# Designing a minibinder for S-adenosylmethionine decarboxylase proenzyme

Target, the proenzyme from Clostridia: MSNSLGRHVLAEIYGCSFEILNNREEVEAIMVNAALEAGAEVREVVFHKFSPQGVSGVVVISESHLAIHTWPELGYAAVDVFTCGDQVNPWDACNYLTEQFKAGHMTATEMKRGLVEDPKEAVNL

Starting binder: GKMTRQEFIEALADWYAPQFPEGDQEELRRDLRETANAPGVKDDEIPNVTALVFARHLKRYRARS

Every structure and outcome described here was predicted by computation, not measured.

## 1. Y16F and L58Y

In the Y16F/L58Y mutant, predicted recognition of the target was poorer than in the starting design, which remained the incumbent. The mutations removed a hydroxyl from helix 1 and added one to helix 3. Neither design could be placed reliably on the target, so contacts offered no explanation.

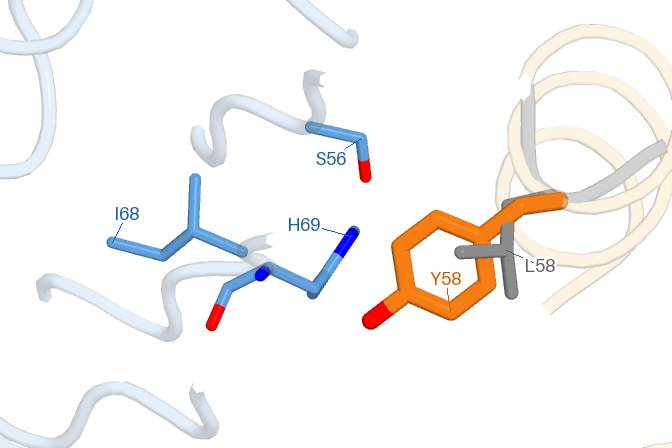
L58Y near target S56, I68 and H69, with the old binder overlaid on the new pose (old side chain gray, new orange, target blue). Throughout, dashed lines are the polar contacts of just the one model drawn; the description keeps to bonds found in a majority of the models.

## 2. F8Y and R62A

After F8Y and R62A, the binder was predicted to hold the target far more tightly, and it became the incumbent. A well-defined complex emerged: Y8 in helix 1 hydrogen-bonded to target H8 and lay against H8, M111 and L115, while the small A62 in helix 3 met target H48. This pairing could not separate their contributions.

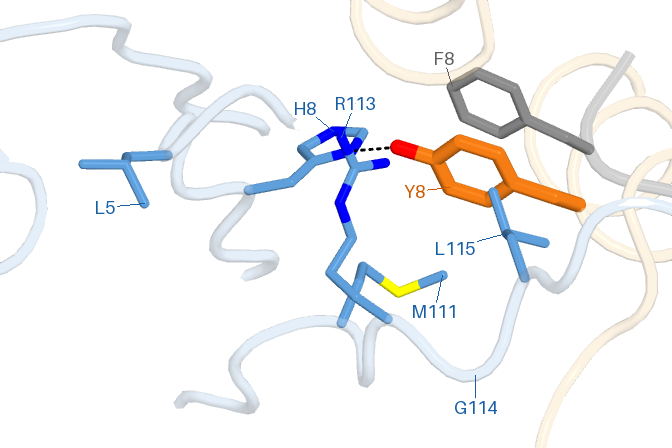
F8Y among target H8, M111 and L115.

## 3. P47F

P47F was a large loss for predicted binding. The helix 3 proline had nestled against target H8 and F82; with phenylalanine, the binder's placement became uncertain. The larger ring probably did not fit.

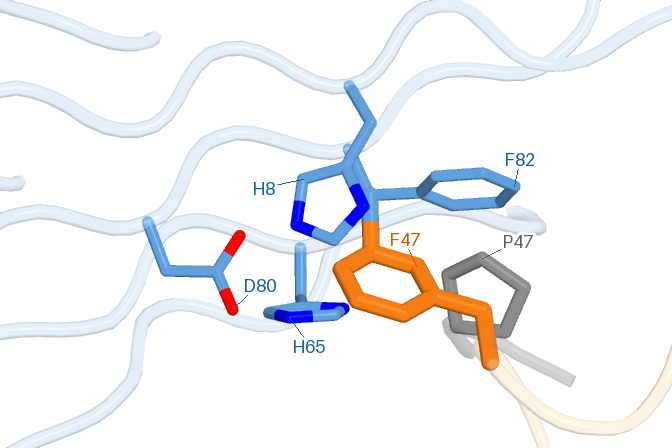
P47F beside target H8, H65, D80 and F82.

## 4. M3N and Y8S

With M3N and Y8S, the binder was expected to bind far less readily. Loop residue M3 had touched target M111, whereas asparagine found no lasting partner. Serine only grazed target R113 and G114, giving up tyrosine's hydrogen bond and packing. Both mutations plausibly withdrew nonpolar surface from the same patch.

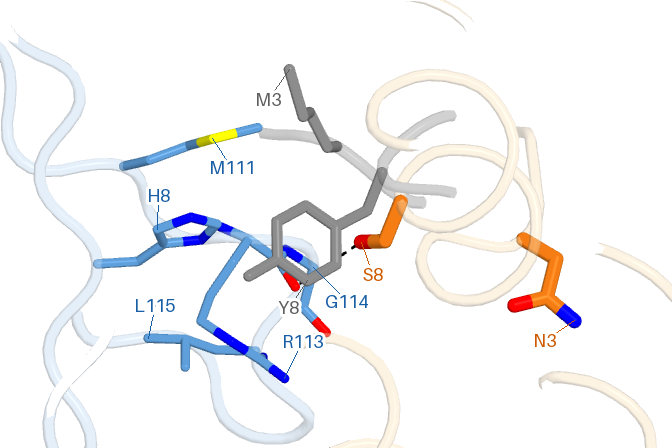
Y8S and M3N near target H8, M111 and L115.

## 5. Q19R

The computed verdict on Q19R was an improved binder, and it became the incumbent. This loop position still rested against target F50, H69 and W71, but its hydrogen bond moved from the target backbone at T70 to that at Q53. Arginine's length may have let it reach a better partner while lying along the rings.

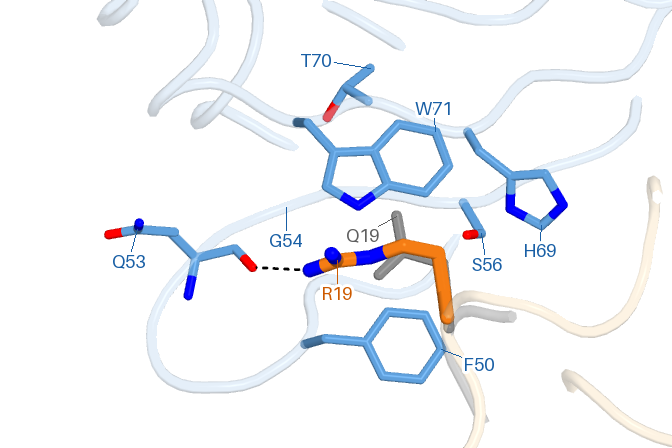
Q19R among target F50, Q53, H69, T70 and W71.

## 6. W15M and R19E

W15M with R19E made the modelled hold much looser. In helix 1, W15 had covered target L10, A67, I68, H69, A78, V79 and D80; methionine kept only the packing with L10 and D80 and the backbone hydrogen bond to H69. E19 reversed the loop residue's charge and bonded to target S56 instead of Q53. Either mutation could have been costly.

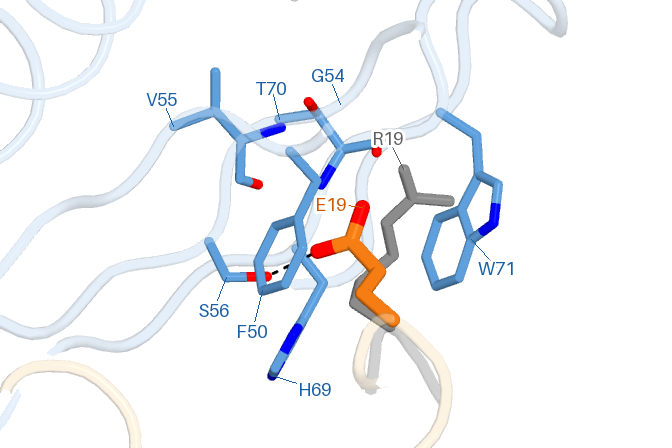
R19E near target F50, S56, H69 and W71.

## 7. K2P

In the K2P mutant, predicted recognition about equalled the incumbent's, and K2 stayed. Both side chains merely brushed target K112 and G114, suggesting that this loop position contributed little. Binder F20 lost contact with target F50 at no evident cost.

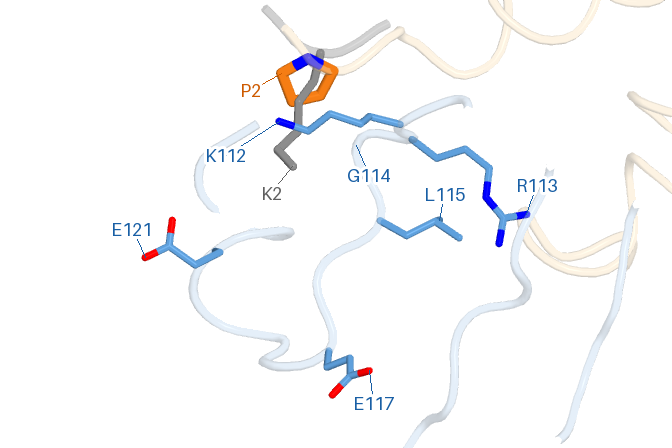
K2P near target K112, G114 and L115.

## 8. W15E

After W15E, the binder was predicted to hold on far more loosely. Tryptophan's broad packing disappeared, and glutamate put a negative charge beside target D80. Binder Y16 also lost its hydrogen bonds to target H69 and D80. Charge repulsion probably compounded the loss of buried surface.

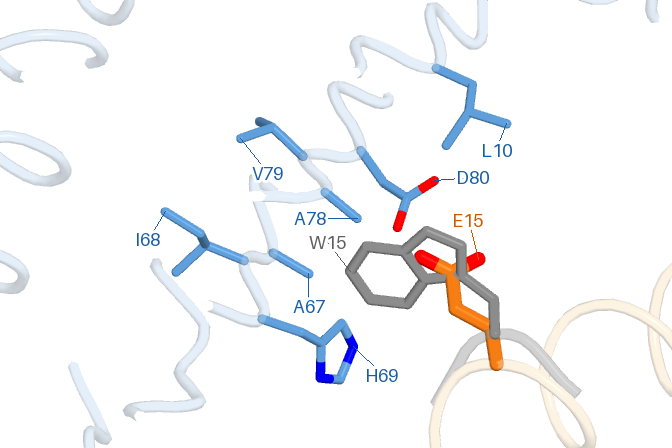
W15E facing target L10, H69 and D80.

## 9. A11L and S65Q

Carrying A11L and S65Q, the binder was expected to bind more readily, and it became the incumbent. Neither original residue had engaged the target consistently. L11 in helix 1 now skimmed target L10 and M111, while the terminal Q65 leaned on target H48. Either longer side chain might have supplied the gain.

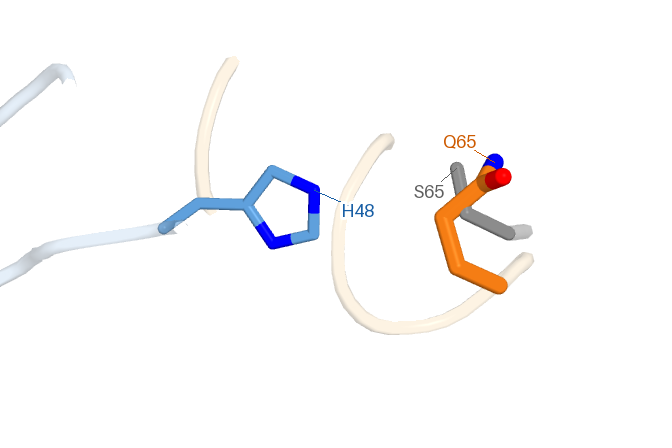
S65Q beside target H48.

## 10. W15F and R19Q

W15F with R19Q was a loss for predicted binding. Phenylalanine preserved much of tryptophan's footprint but missed target L10 and I68, and Q19 bonded to the target backbone at T70 instead of Q53. The smaller ring, the shorter loop side chain or both may have been responsible.

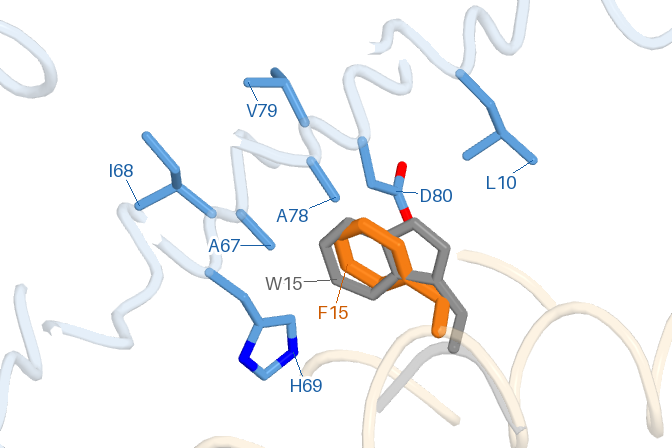
W15F over target L10, I68, H69 and D80.

## 11. R19Y and A62Y

The computed verdict on R19Y with A62Y was a severely impaired binder. Y19 exchanged target F50 and Q53 for I68 and A78, while Y62 touched target H48 as alanine had. Binder W15 lost its packing with target A67 and I68, and binder Y8 with target H8, hinting that the added bulk displaced helix 1.

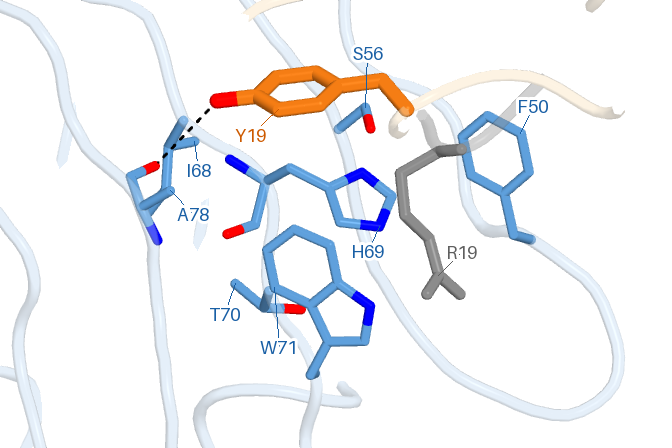
R19Y among target I68, H69, W71 and A78.

## 12. Y8F and F54Y

Y8F with F54Y greatly loosened the modelled hold. F8 retained only target M111. In helix 3, F54 had sat against target G57, V58 and H69; tyrosine hydrogen-bonded to the G57 backbone and reached A67, while binder W15 lost target A67 and I68. The new bond apparently did not repay the disturbed packing.

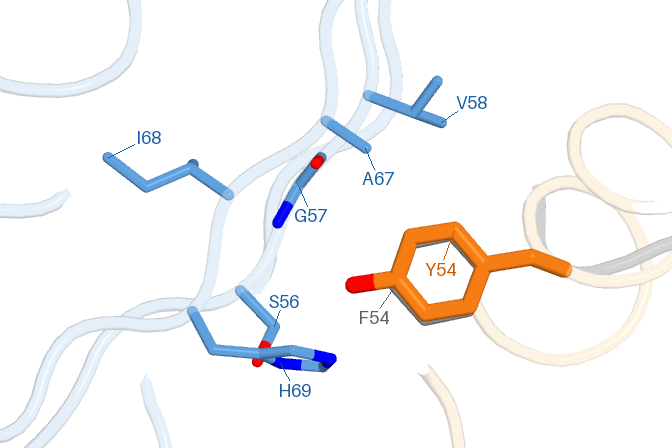
F54Y against target G57, V58, A67 and H69.

## 13. W15D and A62R

In the W15D/A62R mutant, predicted recognition was far poorer than in the incumbent. Aspartate surrendered tryptophan's packing and brought a like charge near target D80. R62 kept contact with target H48 and bonded to the backbone of target F47. The resemblance to W15E suggested trouble at position 15, although arginine's share was unresolved.

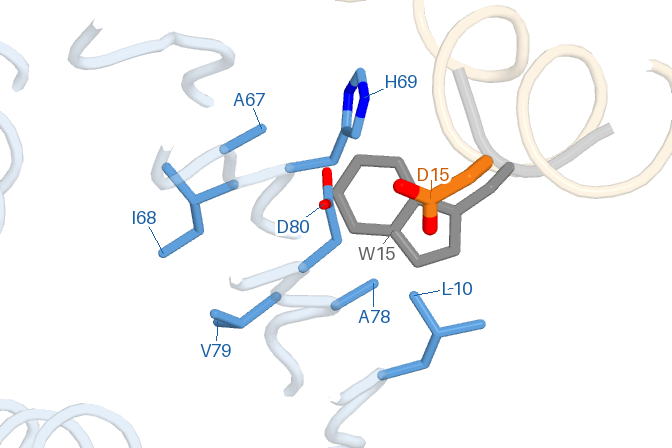
W15D facing target L10, H69 and D80.

## 14. R19Q

After R19Q alone, the binder was predicted to hold on more loosely. Glutamine kept the aromatic neighbours and replaced the bond to target Q53 with bonds to S56 and T70, while binder Y8 and W15 each lost some packing. As in mutant 5, arginine was preferred; extra hydrogen bonds did not ensure a better design.

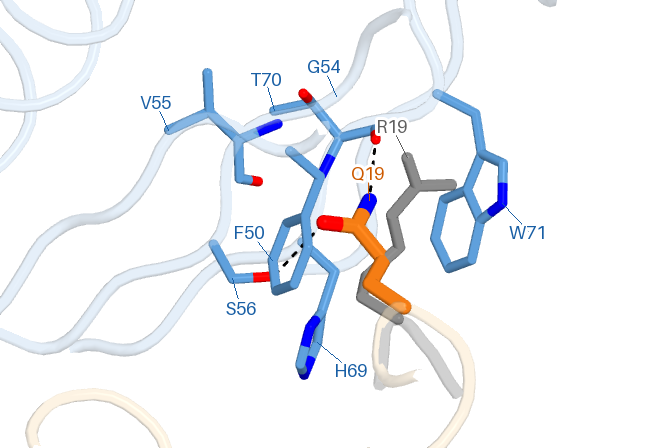
R19Q near target F50, S56, T70 and W71.

## 15. W15L

With W15L, the binder was expected to bind less readily. Leucine still met target H69, A78 and D80 but no longer reached L10, A67, I68 or V79. The penalty was milder than glutamate's, consistent with a nonpolar side chain that suited the site but underfilled it.

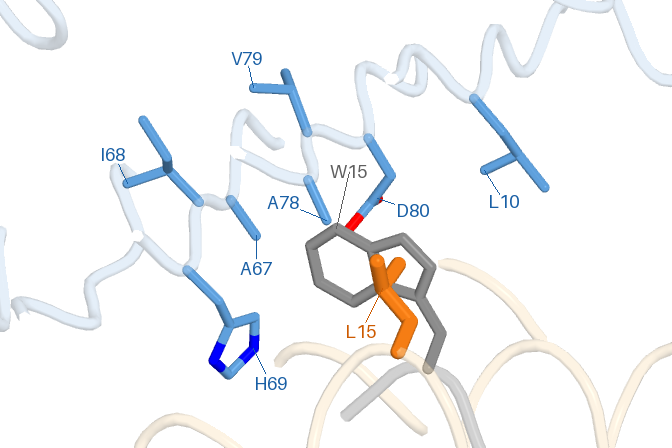
W15L over target H69, A78 and D80.

## 16. L11Y and F54Y

L11Y with F54Y was a large loss for predicted binding. L11 had lightly touched target L10 and M111, and F54 had covered target G57, V58 and H69. The mutant had no dependable placement to interpret, though it shared F54Y with the similarly poor mutant 12.

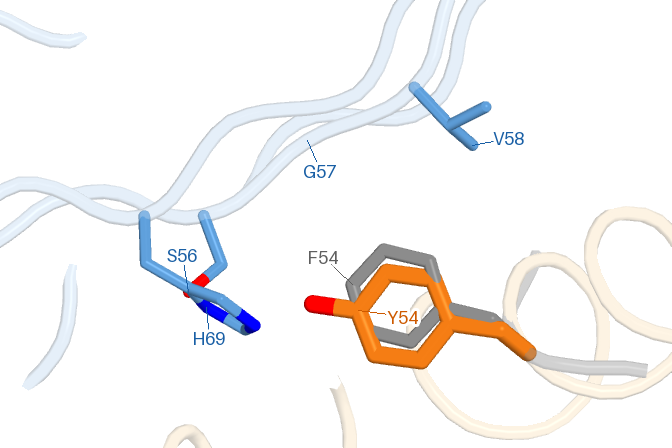
F54Y near target G57, V58 and H69, with the mutant overlaid on the incumbent's pose.

## 17. R19I and D43E

The computed verdict on R19I with D43E was a much weaker binder. Isoleucine stayed against target F50, H69 and W71 but could not hydrogen-bond to Q53. In helix 3, residue 43 shifted from target L115 to R113, and binder Y8 also lost L115. The damage could have come from either site.

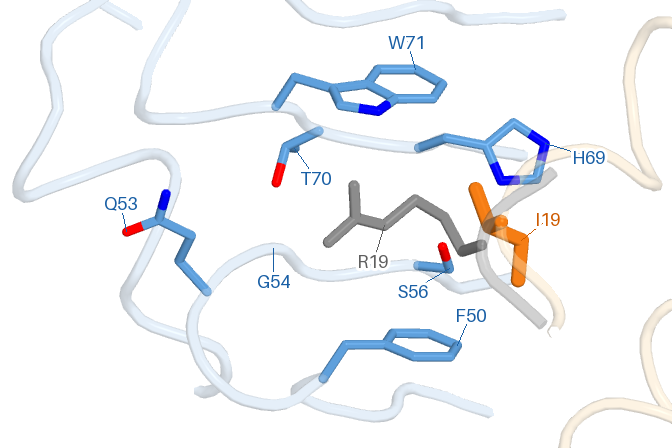
R19I among target F50, Q53, H69 and W71.

## 18. Y8F

Y8F alone left the modelled hold about the same, and Y8 stayed. Phenylalanine lost the hydrogen bond to target H8 and the contact with L115, yet still packed against H8 and M111. The hydroxyl therefore seemed dispensable, pointing indirectly to R62A for the gain in mutant 2 and to F54Y for the loss in mutant 12.

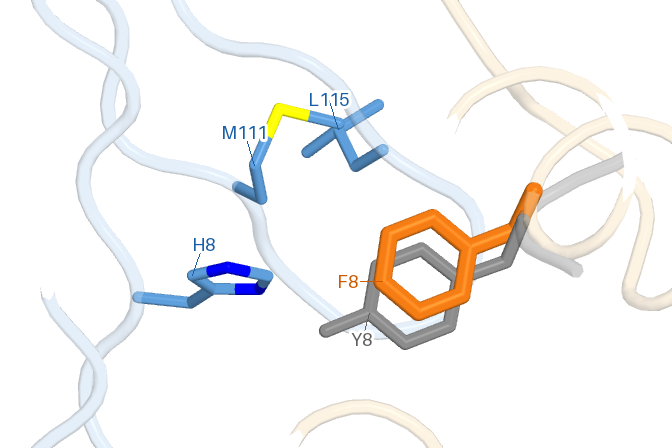
Y8F beside target H8, M111 and L115.

## The final design

The best design was mutant 9, carrying F8Y, A11L, Q19R, R62A and S65Q. Its predicted binding was far better than the starting design's, and its interface was confidently modelled.

Final sequence: GKMTRQEYIELLADWYAPRFPEGDQEELRRDLRETANAPGVKDDEIPNVTALVFARHLKRYAARQ

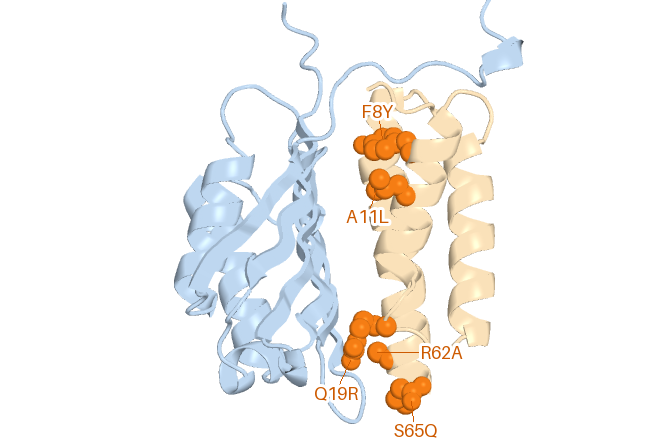
The final complex, with the target pale blue, the binder pale orange and side chains changed from the start as orange spheres.

## What this target wants

The predictions favored broad aromatic packing from helix 1 onto the target's strands: tryptophan at binder position 15, spanning target L10, H69 and D80, and tyrosine or phenylalanine at position 8, against target H8 and M111. At loop position 19 they favored arginine, which combined packing on target F50, H69 and W71 with a bond to the Q53 backbone.

In helix 3 they favored compact proline at 47 and, on evidence from paired mutations, phenylalanine at 54 and alanine at 62. Binder L11 and Q65 helped as a pair. Binder Y16, N48, L58 and K59 also lined the interface, but none was varied alone.

The predictions argued against acidic or smaller residues at 15 and a bulky ring at 47, and less directly against serine at 8 and tyrosine at 54. Preserving close packing generally appeared to matter more than adding a hydrogen bond.